# Mutating a minibinder against a bacterial thioesterase

Target, a bacterial thioesterase: MNLFIRLIAILIGSFFRPPLKPLDASVLTLRVWPTDLDINAHMNNGRFLTVMDLGRLDLIARTPLGRTVVRFRWQPIVASALIRYFRPLNPFQKYRLKSRVVGWDEKWFFVEQRFERGGELIAIGLVKGLFRGRNGNVPIADVLKAVGVTHPSPDLPPAVQRWREAEGSLEKTRRGESS

Starting binder: DEDEEEEKEFLFELAEILYELQDADSPEEKEKILEELLELFSEFTDDEEFLEEVYEVIYGYFN

Backbone model:
């Protein structure tokens, strides 16, 4: 089953699952399909990143943010992703994808996405993103208002904070600055 | 990418219809919106197997 069909299924299904609070985890039960496999008959490493889109879609659709995103055509933009693999996934295995917002700064949201099976951690992903509307990037304050968050960001987990700092160095390289 | 942009627009249109369905007050209104939903899918693809799969997912959630 290709990603677009999966996105449709997740989107429709999200309307019939319980609402999420802004910092609640989305939990999806997914299966490894033949179209997910590489030549070694394991889930392709790149496919983990594309499957992570399903979890973030569920997060958006199940919070009050979803209505605003749809009304104003806010495009979710992934600026960067990191994934660490611990175990392979084999054909037809079921696994859970757990997705949650771990915090934000002045510009970016940070999402942690965990692949789990049978109590084992399969992989951990981190995503740095924002929303882009018709008039450019959507300010963080507007997104927080739409989702109904009035508290400051939680402290970012140490790994996320260090990753955020490394990302700053890469941005300097893009602008032609020495790091 | 033209294909990715078409797919994104489809997802937005789908979500709009789903929100209308969620907000609907009567069975008659819901039925009209479900017809709108099936029209959206039929405009995107002629694949009858895909359309049947989508219909079954939607039917299962409403019944």
């Amino acid at each position: 089953m290709n990603l677009f069909i999966r996105l449709i299924a997740i989107l429709i299904g999200s309307f019939f699952r319980p609402p999420l609070k802004p910092l609640d985890a989305s939990v999806l039960t997914l299966r490894v399909w033949p179209t997910d496999l590489d030549i070694n008959a394991h889930m392709n490493n790149g496919r983990f990143l594309t499957v992570m889109d399903l979890g973030r879609l569920d997060l958006i659709a199940r919070t009050p943010l979803g209505r605003t995103v749809v009304r104003f055509r806010w495009q979710p933009i992934v600026a960067s992703a990191l994934i660490r693999y611990f175990r392979p996934l084999n054909p037809f295995q079921k696994y859970r994808l757990k997705s949650r917002v771990v915090g934000w700064d002045e510009k970016w949201f940070f999402v942690e996405q965990r692949f789990e099976r049978g109590g084992e951690l399969i992989a951990i992903g981190l995503v740095k993103g924002l929303f882009r509307g018709r008039n450019g990037n959507v300010p963080i304050a507007d997104v927080l208002k739409a989702v109904g968050v009035t508290h400051p960001s939680p402290d970012l987990p140490p790994a996320v904070q260090r990753w955020r700092e490394a990302e700053g160095s890469l941005e300097k390289t893009r602008r032609g600055e020495s790091s | 990418d033209e294909d990715e942009e078409e797919e994104k627009e489809f997802l937005f249109e789908l979500a709009e219809i789903l929100y209308e369905l969620q907000d609907a007050d009567s069975p008659e209104e819901k039925e009209k919106i479900l017809e709108e939903l099936l029209e959206l899918f039929s405009e995107f693809t002629d694949d009858e197997e895909f359309l049947e799969e989508v219909y079954e997912v939607i039917y299962g959630y409403f019944n």

All structures and outcomes here were computed by comparing predicted interfaces, and none was measured.

## Glu7 to Gln, Glu13 to Asp and Val57 to Ile

This candidate ranked higher than the starting binder. Asp13 formed a salt bridge with target Arg73, which Glu13 had only grazed. Ile57 reached target Ala9, where the smaller valine had no lasting contact, and Gln7 stayed against target Phe4. Either new contact may have helped, despite some packing lost elsewhere. With all three mutations, this became the template for further changes.

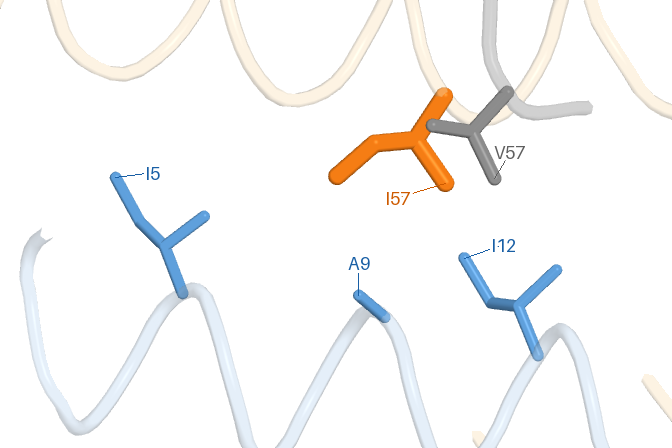
Val57 to Ile near target Ile5, Ala9 and Ile12, with the old side chain gray, the new one orange and target residues blue. The close-ups each come from a single predicted structure, whose polar contacts are dashed; some don't hold up in repeat predictions, and the text doesn't count them.

## Phe12 to Met and Glu53 to Asp

The modelled interaction got weaker, so the template stayed. Met12 retained target Val69, Val70 and Arg73 but missed Gln75, and binder Ala15 lost target Val70. Asp53 touched target Ile5 as glutamate had. A flexible methionine may have covered this patch less well than an aromatic ring.

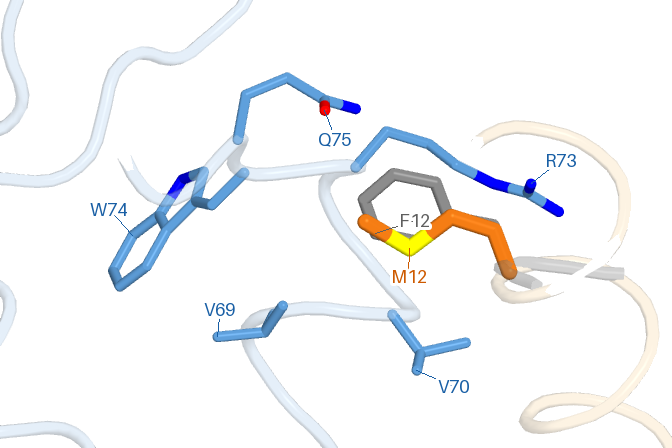
Phe12 to Met beside target Val69, Val70, Arg73 and Gln75.

## Ala15 to Pro, Glu16 to Asp and Tyr61 to Phe

Together these were predicted to be very harmful. Asp16 and Phe61 kept their predecessors' partners, but Pro15 lost target Leu11, and binder residues 11, 12 and 14 each shed a contact. Proline lacks a backbone NH for helical hydrogen bonding, so distortion of the binder's first helix was a plausible cause.

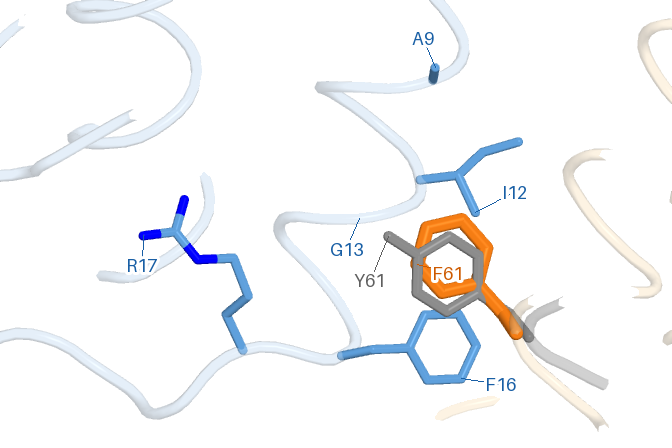
Tyr61 to Phe near target Ile12, Gly13 and Phe16.

## Leu11 to Asn and Leu18 to Gln

The candidate ranked far lower. In the template, binder Leu11 lay against target Phe4, and Leu18 against target Leu11, Ile12 and Phe15. Polar amides probably suited this oily surface poorly, but the mutant could not be placed reliably enough to read its contacts.

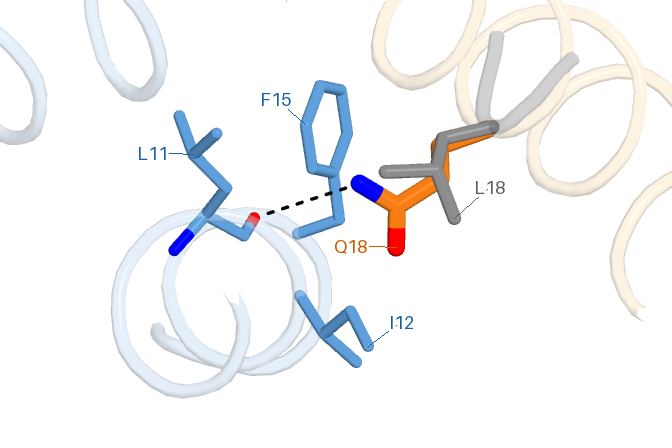
Leu18 to Gln with target Leu11, Ile12 and Phe15.

## Phe10 to Met and Leu11 to Trp

This pair made the modelled interaction much weaker. Trp11 spread across target Phe4, Ile8 and Leu11, but Met10 gave up the hold that Phe10 had on the first two. Binder Leu14 also lost target Ile8 and Leu11, suggesting that the bulky indole displaced existing packing.

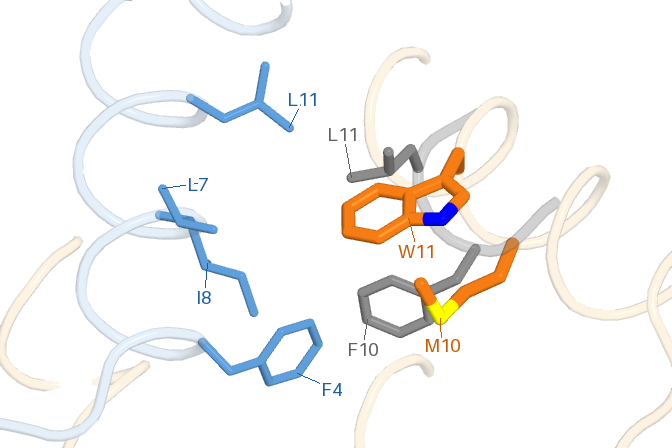
Leu11 to Trp and Phe10 to Met near target Phe4, Leu7, Ile8 and Leu11.

## Leu14 to Arg, Phe44 to Ile and Tyr61 to His

The ranking fell sharply. Arg14 found no stable partner where leucine had met target Ile8 and Leu11. His61 kept target Phe16 but lost Ile12 and Gly13, while binder residue 44 shifted from target Phe4 to Ile5. Putting a charge against a hydrophobic helix was likely costly, though any of the three could have contributed.

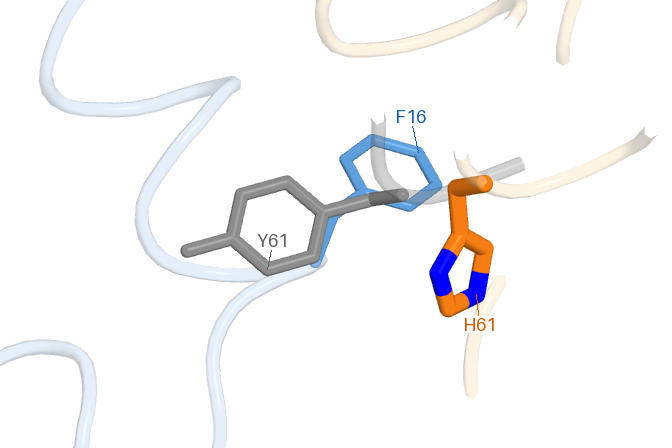
Tyr61 to His beside target Phe16, with the old binder overlaid on the new pose.

## Val54 to Ala and Phe62 to Tyr

The modelled interaction got stronger, and both mutations entered the template. Tyr62 rested on target Phe16 just as phenylalanine had. Ala54 brushed target Ile5, whereas valine had made no consistent contact, and binder Phe12 picked up target Trp74. The binder may have settled a little differently, but the local contacts did not clearly explain the gain.

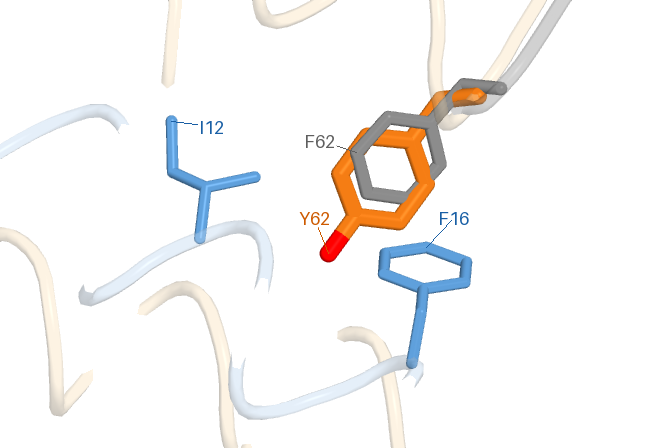
Phe62 to Tyr near target Ile12 and Phe16.

## Tyr19 to Phe and Leu21 to Ile

These were predicted to be harmless but were not kept. Phe19 preserved the packing against target Phe15, Gly66, Arg67 and Val70, while losing tyrosine's hydrogen bond to the Arg67 backbone. Binder residue 21 stayed off the interface. The ring at 19 seemed to matter more than its hydroxyl.

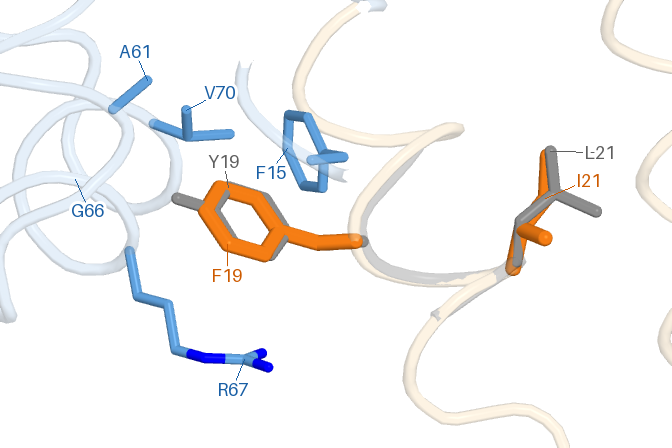
Tyr19 to Phe and Leu21 to Ile with target Phe15, Gly66, Arg67 and Val70.

## Leu11 to Val, Leu14 to Asn and Phe41 to Ile

This candidate ranked far below the template. Val11 held target Phe4 and added Leu7, but Asn14 and Ile41 both lost target Ile8 and only skimmed the surface. Smaller or more polar side chains probably left that hydrophobic helix poorly covered.

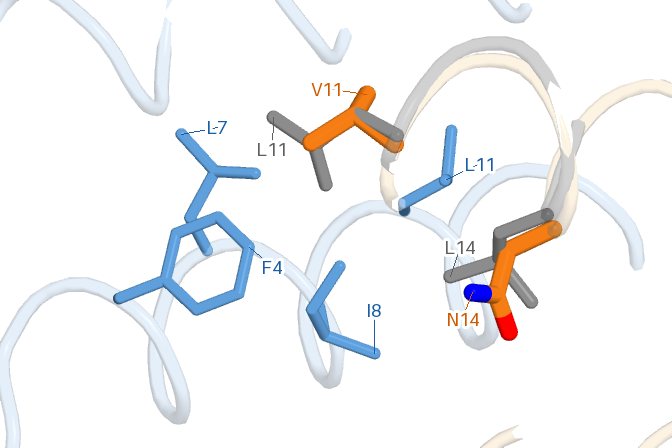
Leu11 to Val and Leu14 to Asn near target Phe4, Leu7, Ile8 and Leu11.

## Tyr19 to Phe and Tyr61 to Ala

A much weaker modelled interaction followed. Phe19 again lost only its hydrogen bond, whereas Ala61 kept target Phe16 but could not reach Ile12 or Gly13. Since Phe19 had been tolerated earlier, removing the ring at 61 was the likelier cause.

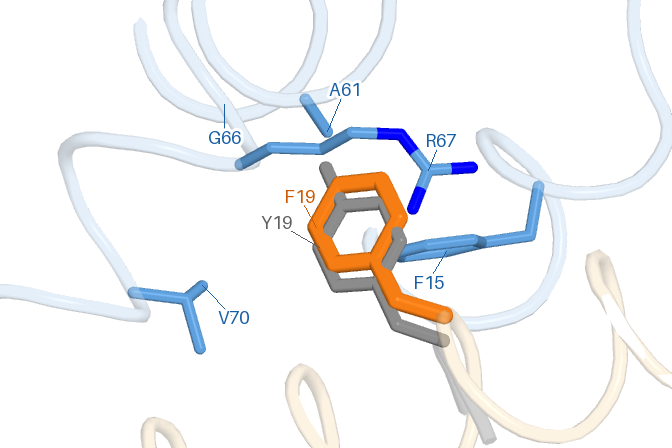
Tyr19 to Phe beside target Phe15, Gly66, Arg67 and Val70.

## Phe12 to Tyr and Tyr19 to Phe

The combination was predicted to be very harmful. Tyr12 kept target Arg73 and hydrogen-bonded to the Trp74 backbone, but lost packing against Val69, Trp74 and Gln75. Phe19 lacked its hydrogen bond, and binder Ala15 and Gln22 lost target Val70 and Phe15, respectively. These losses along the first helix may have added up.

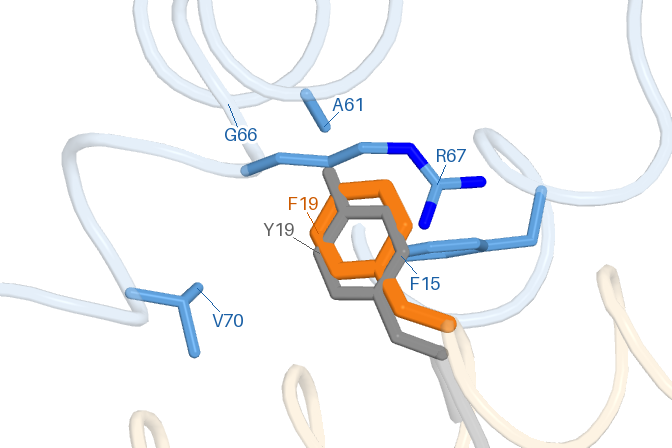
Tyr19 to Phe among target Phe15, Ala61, Arg67 and Val70.

## Tyr19 to Phe and Tyr59 to Asp

The ranking hardly moved, and the template stayed. Phe19 once more packed like tyrosine without the hydrogen bond. Neither side chain at binder position 59 engaged the target, which probably explained why a new charge was tolerated there.

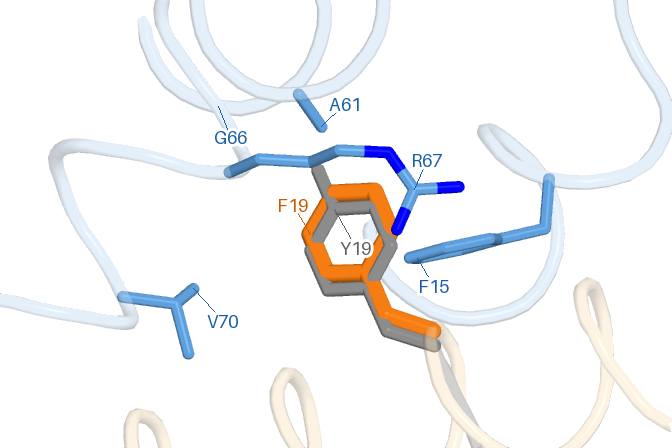
Tyr19 to Phe near target Phe15, Gly66, Arg67 and Val70.

## Phe10 to Val, Phe41 to Val and Ile57 to Tyr

Here the modelled interaction weakened greatly. Val10 kept target Phe4 but lost Ile8, which binder Val41 still touched. Tyr57 met target Phe16 instead of the Ile5, Ala9 and Ile12 patch that isoleucine had covered. Shrinking two rings while enlarging residue 57 may have spoiled the fit, despite new contacts from binder Leu11 and Leu14.

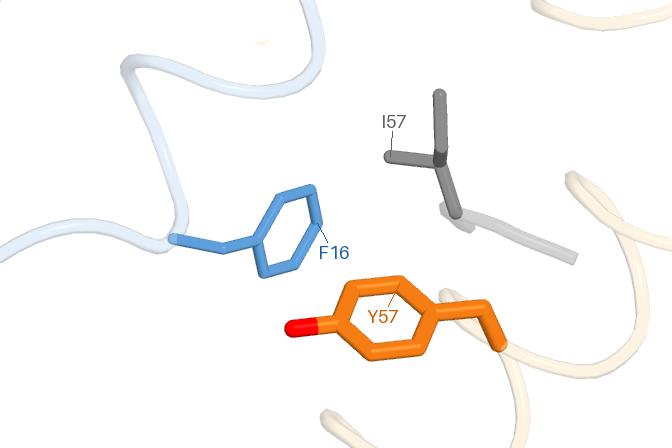
Ile57 to Tyr beside target Phe16, with the old binder overlaid on the new pose.

## Glu6 to Arg, Phe12 to Tyr and Glu53 to Gln

This candidate ranked about level with the template and was not adopted. Tyr12 again traded packing for a hydrogen bond to the backbone of target Trp74. Binder residue 6 stayed clear of the target, and Gln53 kept target Ile5. Removing two negative charges may have offset a cost of Tyr12, but no contact showed this.

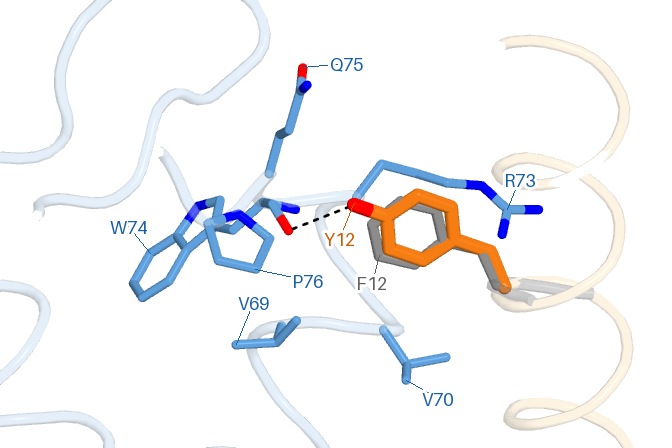
Phe12 to Tyr near target Val69, Arg73, Trp74 and Gln75.

## Phe12 to Tyr and Tyr55 to Phe

The pair ranked far lower. Tyr12 made the same trade, and binder residue 55 had no lasting target contact before or after. The contacts did not explain why this candidate fared so differently from the previous one.

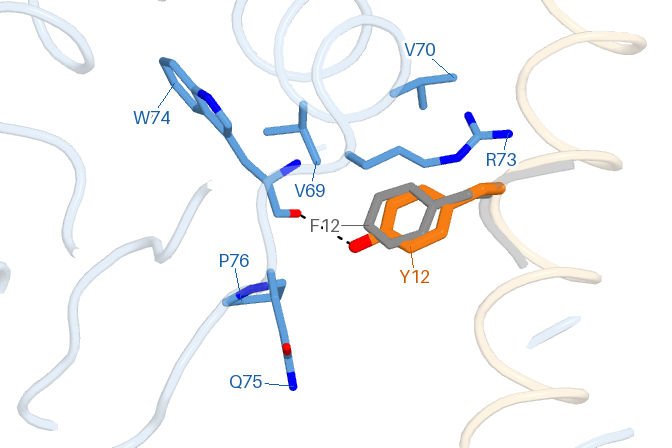
Phe12 to Tyr beside target Val69, Arg73, Trp74 and Gln75.

## Tyr19 to Phe and Glu36 to Lys

The modelled interaction was essentially unchanged, and the template stood. Phe19 kept its packing without the bond to target Arg67. The charge reversal on the binder's second helix lay outside the interface, probably making it harmless.

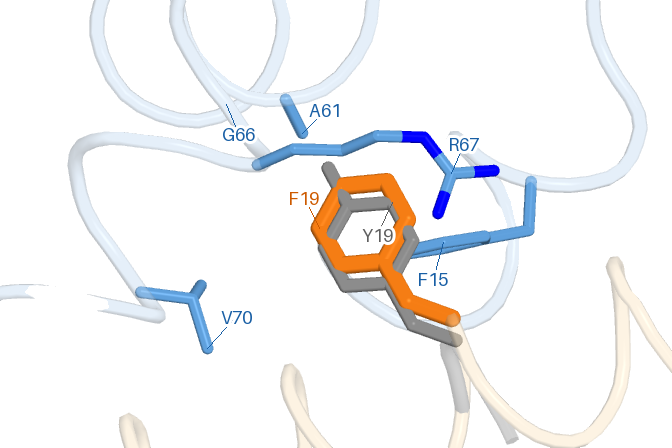
Tyr19 to Phe with target Phe15, Gly66, Arg67 and Val70.

## What the predictions favored

The best design carried Glu7 to Gln, Glu13 to Asp, Val54 to Ala, Val57 to Ile and Phe62 to Tyr. It ranked far above the start, with a confidently predicted interface.

Final binder: DEDEEEQKEFLFDLAEILYELQDADSPEEKEKILEELLELFSEFTDDEEFLEEAYEIIYGYYN

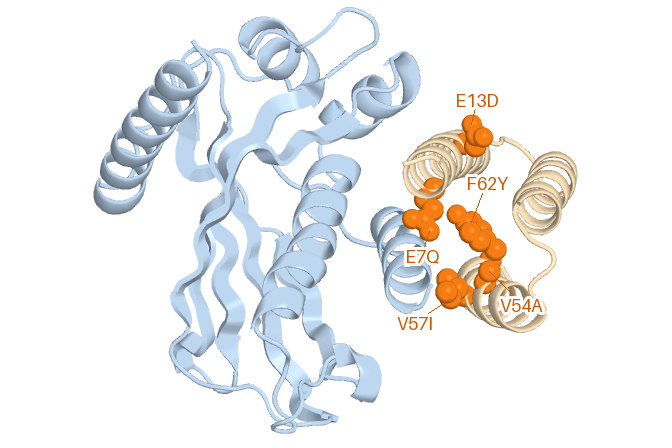
The final complex, with the target pale blue, the binder pale orange and side chains that differ from the start as orange spheres.

The predictions favored hydrophobic cover for the target's helical stretch from Phe4 to Phe16. The binder supplied it through Phe10 and leucines 11, 14 and 18, backed by phenylalanines 41, 44 and 50, Ile57, and tyrosines 61 and 62. Across target Gly66 to Gln75, they favored binder Phe12, a small Ala15 and either Tyr or Phe at 19. Acidic binder residues paired with the arginines there, Asp13 and Glu16 with target Arg73 and Asp23 with target Arg67.

Because mutations always came in groups, single-position lessons remained inferences. Charge changes at binder positions 36 and 59 were tolerated, while Tyr12 was risky. The predictions argued against polar residues at 11, 14 and 18, proline at 15, large aromatics at 11 or 57, and smaller replacements for the rings at 10, 12, 41 and 61.